The binder, an antibody Fv, covers the last helix of a DUF448 domain-containing protein from the Terrabacteria group, the strands and loops beside that helix, and the proline- and alanine-rich tail.

Target sequence: MKPRKVPQRTCVGCRQVRAKRELVRVVRTPDGQVTVDTTGKLAGRGAYVCPDPNCLELAWKGRRLERALQHPVPDEVRQRLAEMLAAPAP

Starting design: VH: QVQLVQSGAEVKKPGSSVKVSCKASGYTDGLFIYSWVRQAPGQGLEWMGRILTNYGTTNYAQKFQGRVTITADKSTSTAYMELSSLRSEDTAVYYCARRDFGPFGEQDSFYWGQGTTVTVSS VL: QSVLTQPPSASGTPGQRVTISCSGSSSNIGKGYVNWYQQLPGTAPKLLIYDNNIRPRGVPDRFSGSKSGTSASLAISGLQSEDEADYYCAAADSKENIAVFGGGIKLTVL

All structures and binding verdicts here come from computation, not experiment. Numbering runs sequentially along each chain.

At the start, the target's terminal P90 sits between the antibody chains, against heavy-chain W47, F110 and W112 and light-chain Y37 and F101. Heavy-chain loops cover target T38, R80 and M84. Each candidate mutates the working design, the best so far, and is compared with it.

## Candidate 1

The mutations are heavy-chain F101→Y + P103→H + F104→L and light-chain G32→L. F101 lies against target R80 and M84, F104 grazes T35 and E76, and the other two lack steady contacts.

This is a better predicted binder and becomes the working design. Y101 adds target T38, H103 hydrogen-bonds to T38 and meets L42, L104 covers Q33, T35 and L42, and L32 reaches E83. Broader coverage probably helps, though no single mutation can take the credit.

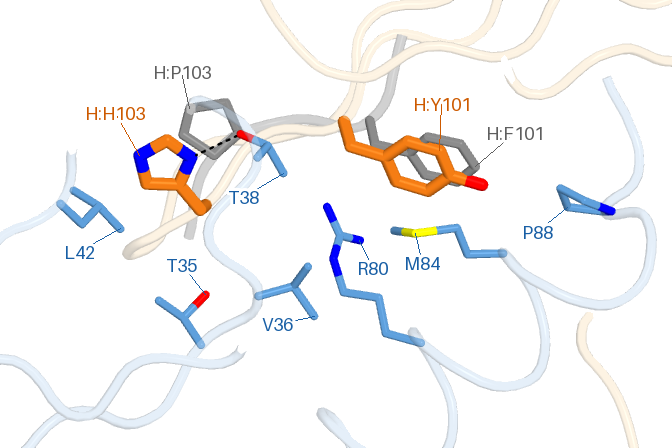
Heavy-chain F101→Y + P103→H near target T38, L42, R80 and M84, with old side chains gray, new ones orange and the target blue. In every panel, a dashed line is a polar contact in that particular model; some don't hold up in repeat predictions, and the text doesn't count them.

## Candidate 2

Next come heavy-chain G30→T + Y55→N and light-chain L32→K + N35→V. G30 brushes target T38, Y55 covers E22 to V24 and P51, L32 meets E83, and N35 hydrogen-bonds to the tail backbone.

By the model, this is far less likely to bind. It has no reliable pose, so lost ring packing and tail hydrogen bonds are only suspects.

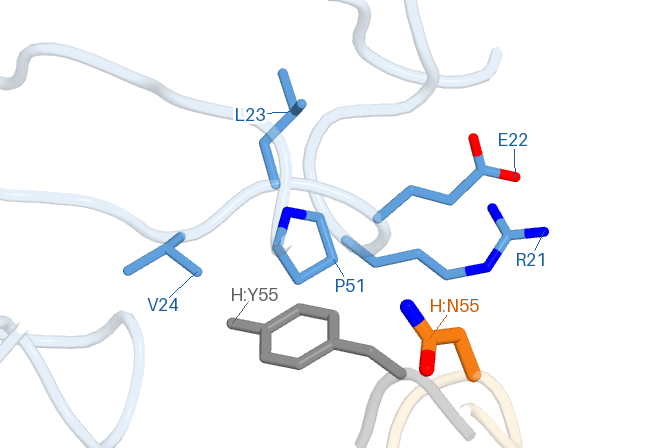
Heavy-chain Y55→N, overlaid on the working design's pose, near target E22, V24 and P51.

## Candidate 3

This combines heavy-chain N59→D + R99→K + Y101→R with light-chain Y33→V. N59 skims target A86 and A87, R99 sits near R80, Y101 contacts T38, R80 and M84, and Y33 rests on Q79 and E83.

It is a far poorer predicted binder and cannot be placed confidently. Putting another positive charge beside target R80 may contribute.

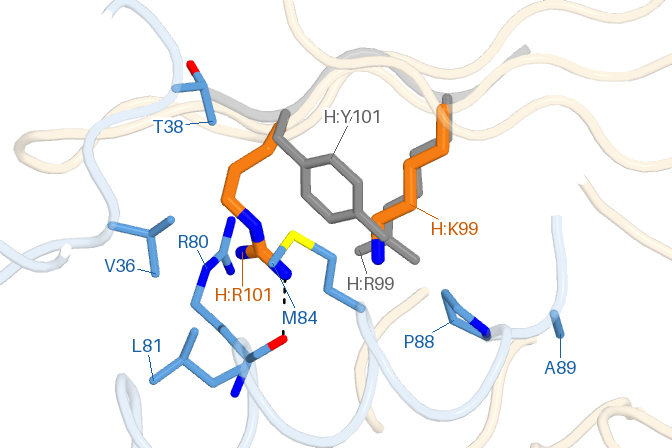
Heavy-chain Y101→R + R99→K near target T38, R80 and M84.

## Candidate 4

Heavy-chain L104→K + light-chain A99→I replaces a leucine on target Q33, T35 and L42 and an alanine that just reaches A87 to A89.

The pair is expected to hurt badly. K104 gains a salt bridge to target D31 but leaves T35 and L42. I99 presses on the tail, while heavy-chain W47 and light-chain F101 lose P90, suggesting that the extra bulk unseats it.

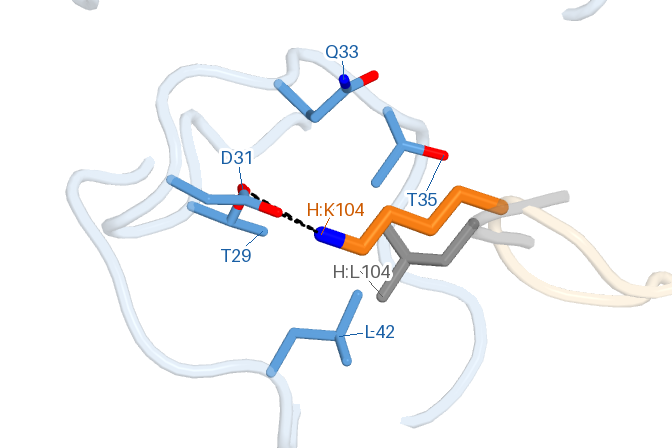
Heavy-chain L104→K near target D31, Q33, T35 and L42.

## Candidate 5

In heavy-chain H103→S + light-chain Y33→S, the old histidine touches target T38 and L42, and the old tyrosine Q79 and E83.

Predicted binding is about the same, and the working design stays. S103 hydrogen-bonds to target V36 and T38, and S33 to E83, so polar contacts may offset the lost ring packing.

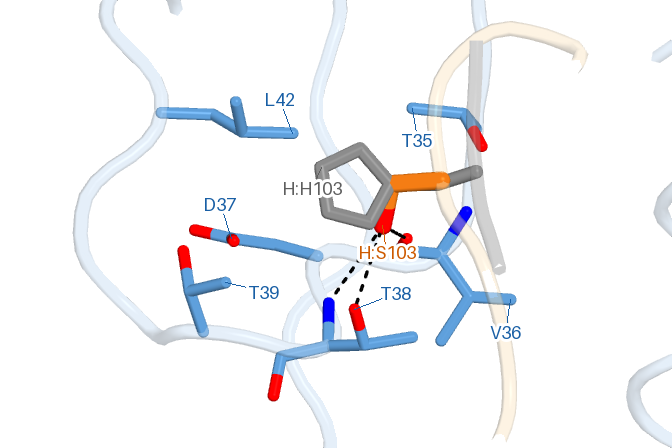
Heavy-chain H103→S near target V36, T38 and L42.

## Candidate 6

Here we have heavy-chain R50→F + Y101→W and light-chain L32→Y + N35→L. R50 hydrogen-bonds to the target backbone at L85 and A86, and N35 at A89 and P90. Y101 lies on T38, R80 and M84, and L32 on E83.

The model makes binding far less likely and finds no dependable pose. Neither phenylalanine nor leucine has a side chain that can supply those hydrogen bonds, which is one plausible cause.

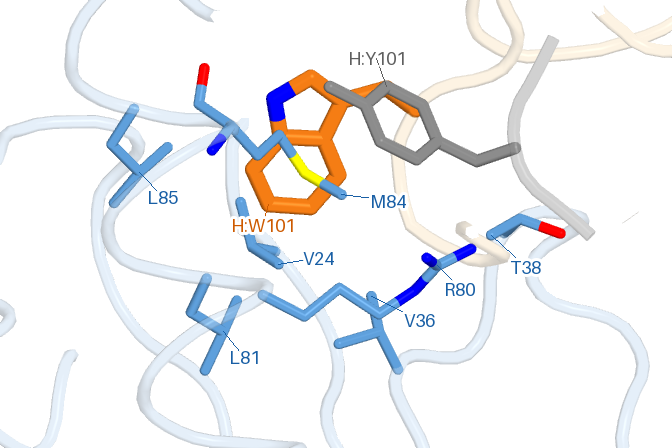
Heavy-chain Y101→W, overlaid on the working design's pose, near target T38, R80 and M84.

## Candidate 7

Heavy-chain R50→M + light-chain K31→T changes that same arginine and a lysine whose backbone bonds to target Q79.

The result is a poorer predicted binder. M50 still touches target A87 but cannot bond to L85 or A86, and T31 has no steady contact. Either loss could be responsible.

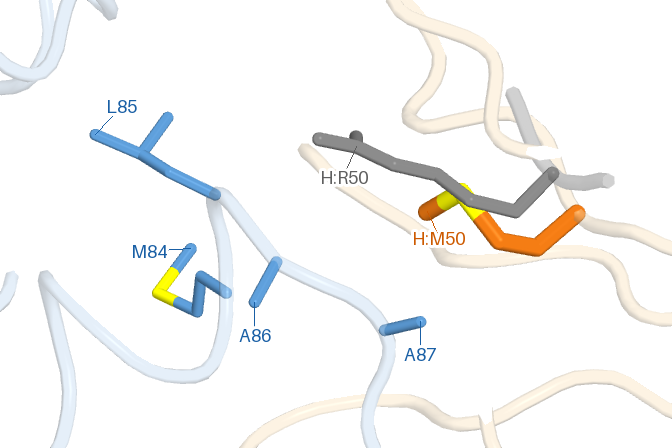
Heavy-chain R50→M near target L85, A86 and A87.

## Candidate 8

Heavy-chain Y101→L + light-chain L32→A swaps the ring on target T38, R80 and M84 and the leucine on E83.

These mutations are expected to hurt. L101 makes only a backbone hydrogen bond to target T38, A32 loses contact, and heavy-chain L104 leaves Q33 and L42. The ring may both fill space and position its loop.

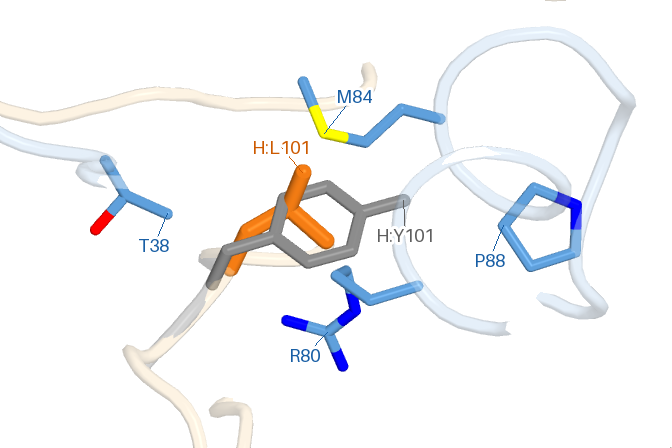
Heavy-chain Y101→L near target T38, R80 and M84.

## Candidate 9

Now the set is heavy-chain G102→T + H103→V and light-chain N35→W + N97→E. The G102 backbone bonds to target R80, H103 to T38, and N35 to the tail, while N97 touches A86.

This is a much poorer predicted binder, with no trustworthy pose to explain why. Threonine might strain the loop, or tryptophan might crowd the tail.

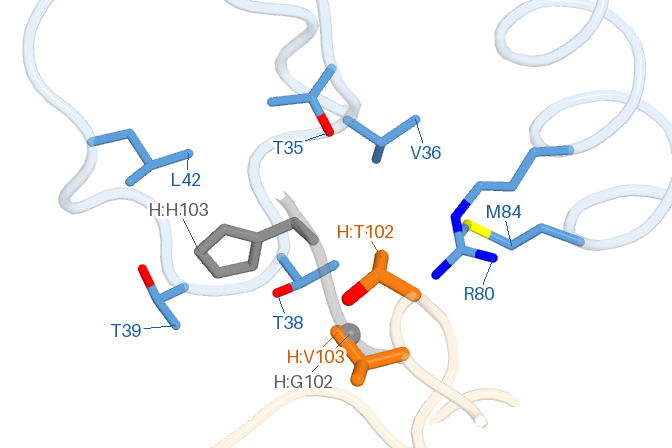
Heavy-chain G102→T + H103→V, overlaid on the working design's pose, near target T38, L42 and R80.

## Candidate 10

Heavy-chain Y101→F + light-chain A99→I alters the tyrosine on target T38, R80 and M84 and the alanine bordering the tail.

Binding is far less likely, by the model. The phenylalanine trades target T38 for P88, I99 meets P88 and A89, and heavy-chain W47 loses A87 and P90. Candidate 4 shares A99→I and a similar disturbance, which points to crowding, although that mutation is not tested alone.

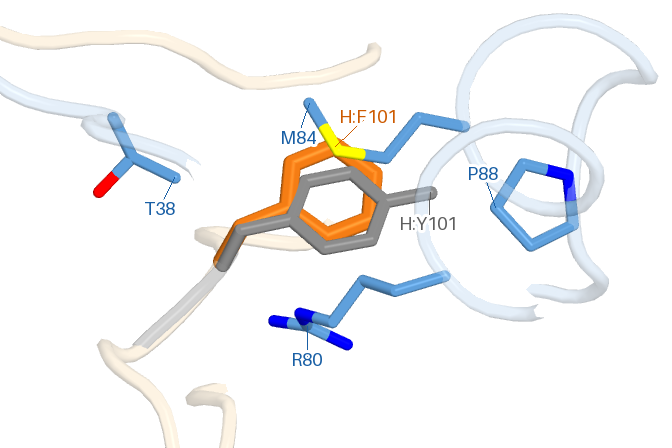
Heavy-chain Y101→F near target T38, R80, M84 and P88.

## Candidate 11

Heavy-chain S35→Y + R50→K replaces a serine against target P90 and the arginine bonded to L85 and A86.

It gives a poorer predicted binder. Y35 adds tail contacts and K50 bonds to the target's M84 backbone, but heavy-chain L31 and L52 lose M84, and heavy-chain D29 loses its salt bridge to K41. The gains apparently do not repay those losses.

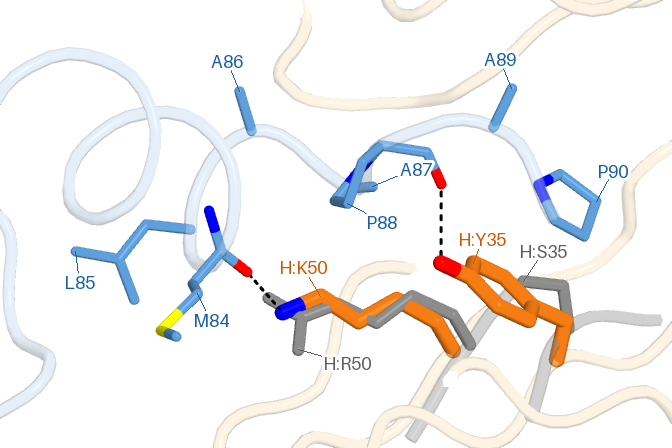
Heavy-chain S35→Y + R50→K along target M84 to P90.

## Candidate 12

In heavy-chain G30→R + Y55→F, the glycine scarcely reaches target T38. The tyrosine covers E22, L23, V24 and P51 and hydrogen-bonds to the L23 backbone.

The pair is expected to help, and this becomes the working design. R30 rests on target T39, F55 keeps the packing without the hydrogen bond, and heavy-chain R99 gains a salt bridge to E83. The hydroxyl seems dispensable, though either mutation could drive the gain.

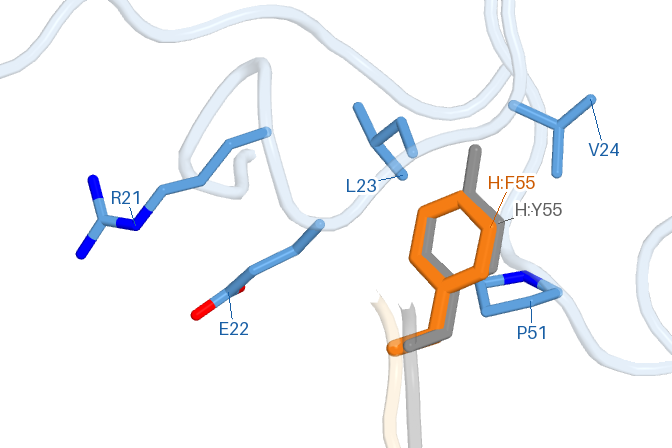
Heavy-chain Y55→F near target E22, L23, V24 and P51.

## Candidate 13

Light-chain S94→Y + N97→K changes a serine with no steady contact and an asparagine on target P53 and A86.

Predicted binding is essentially unchanged, so neither is kept. Y94 only grazes target A86 and K97 retains the old contacts, suggesting a tolerant edge of the interface.

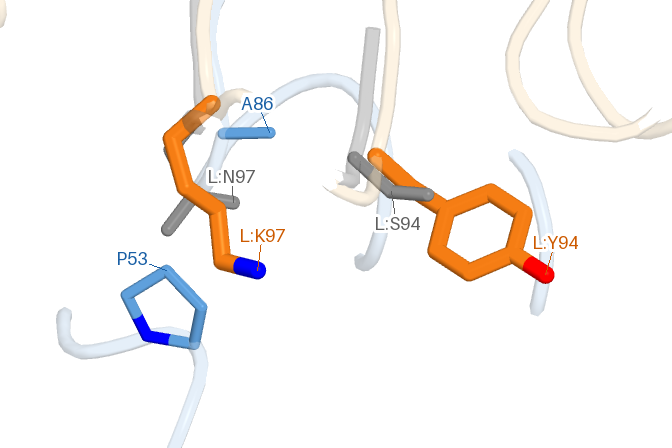
Light-chain S94→Y + N97→K near target P53 and A86.

## Candidate 14

Heavy-chain L31→I + light-chain N97→K revisits that asparagine alongside a leucine that touches target T38 and M84 and bonds backbone to backbone with T38.

This is about as likely to bind, by the model, and the working design stands. Both residues keep their predecessors' contacts, as one might expect of a conservative swap and a tolerant edge.

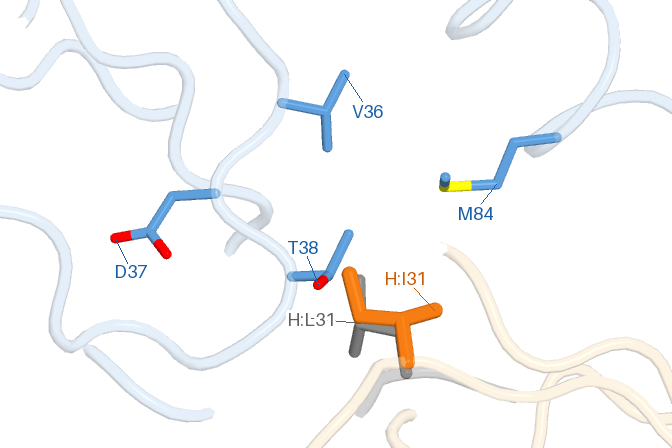
Heavy-chain L31→I near target T38 and M84.

## Candidate 15

The mutations are heavy-chain L31→Y + L52→I + H103→W + L104→T. L31 and L52 share target M84, H103 hydrogen-bonds to T38, and L104 covers Q33, T35 and L42.

Together they are expected to hurt greatly. Y31 adds contacts, but I52 withdraws from target M84, W103 loses the T38 bonds, and T104 holds only T35, through a hydrogen bond. The added rings probably cannot compensate for the lost fit.

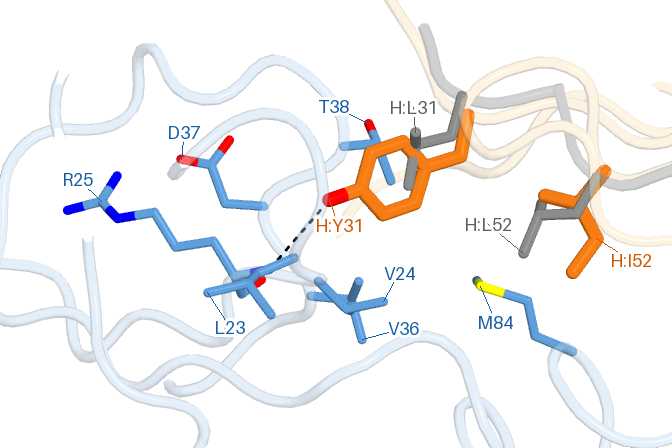
Heavy-chain L31→Y + L52→I near target V24, R25, T38 and M84.

## Candidate 16

Heavy-chain N54→D + light-chain N35→Y replaces one asparagine that brushes target R21 and another bonded to the A89 and P90 backbone.

Predicted binding stays about level, and neither is carried forward. D54 has no steady contact, while Y35 bonds to target E83 and packs against E83 and A89, perhaps making up for the tail bonds. Heavy-chain W47 loses P90 here too, so that loss alone need not be costly.

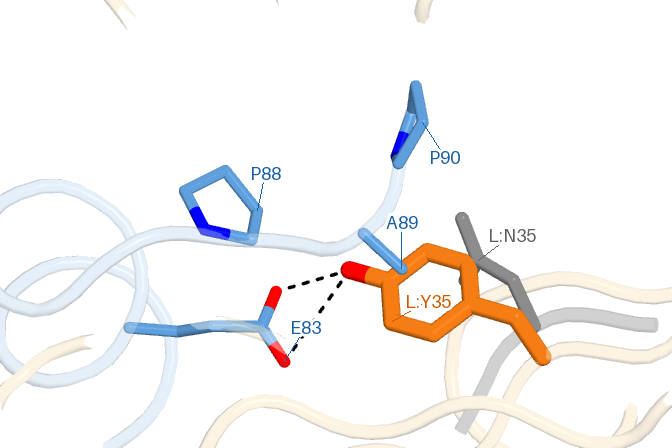
Light-chain N35→Y near target E83, A89 and P90.

## Candidate 17

In heavy-chain R99→D + light-chain L32→M, the arginine pairs with target E83 despite the nearby positive R80, and the leucine touches A82 and E83.

This is a poorer predicted binder. D99 contacts target P90 instead, heavy-chain W47 and F110 lose P90, and M32 keeps only E83. Relieving the repulsion seems not to be worth the lost salt bridge and packing.

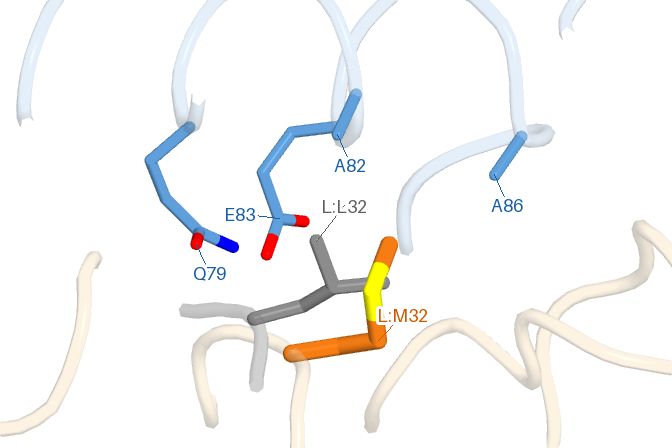
Light-chain L32→M near target A82 and E83.

## Candidate 18

Heavy-chain R30→K + L52→G + N59→P comes with light-chain N97→R. R30 touches target T39, L52 meets M84, N59 bonds to the A86 backbone, and N97 lies on P53 and A86.

By the model, it is much less likely to bind. K30 and P59 make only glancing contacts, G52 has no steady one, and R97 keeps just P53. Heavy-chain R50 also loses its bond to target L85, so glycine and proline may be reshaping that stretch of the binder.

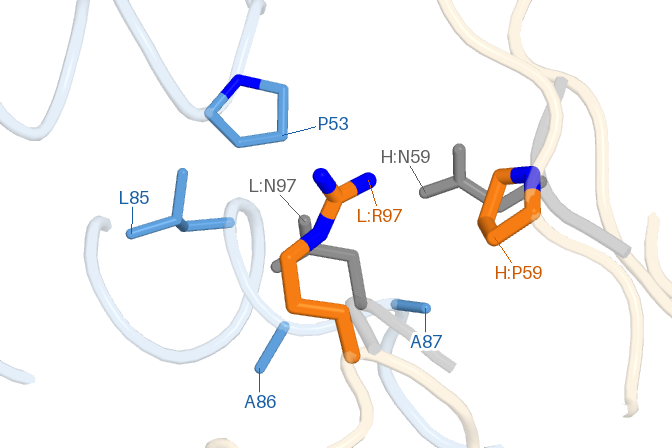
Light-chain N97→R + heavy-chain N59→P near target P53, A86 and A87.

## What the target wants

The best design is candidate 12, a far better predicted binder than the start, with a confidently modelled interface. It carries heavy-chain G30→R + Y55→F + F101→Y + P103→H + F104→L and light-chain G32→L.

Final design: VH: QVQLVQSGAEVKKPGSSVKVSCKASGYTDRLFIYSWVRQAPGQGLEWMGRILTNFGTTNYAQKFQGRVTITADKSTSTAYMELSSLRSEDTAVYYCARRDYGHLGEQDSFYWGQGTTVTVSS VL: QSVLTQPPSASGTPGQRVTISCSGSSSNIGKLYVNWYQQLPGTAPKLLIYDNNIRPRGVPDRFSGSKSGTSASLAISGLQSEDEADYYCAAADSKENIAVFGGGIKLTVL

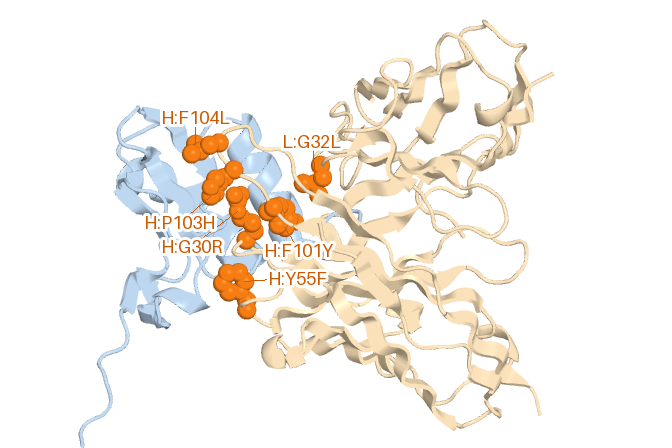
The final complex, with the target pale blue, the binder pale orange and side chains that differ from the start as orange spheres.

Because mutations come in groups, preferences at single positions remain inferences. The predictions favor an aromatic pocket around target P90, with a small residue at light-chain 99. They also favor hydrogen-bond donors nearby: arginine at heavy-chain 50, and asparagine or tyrosine at light-chain 35.

On the helix, they favor heavy-chain Y101 and aliphatic residues at heavy-chain 31 and 52 around target M84, with heavy-chain R99 and light-chain L32 at E83. Beside it, they favor a hydrogen-bonding histidine or serine at heavy-chain 103 for target T38, leucine at 104 for T35 and L42, and an aromatic ring at 55 for V24 and P51.

The changes to avoid, by these predictions, are crowding the tail, removing hydrogen bonds to the helix end without replacing them, and trading well-packed hydrophobic side chains for charged or tiny ones.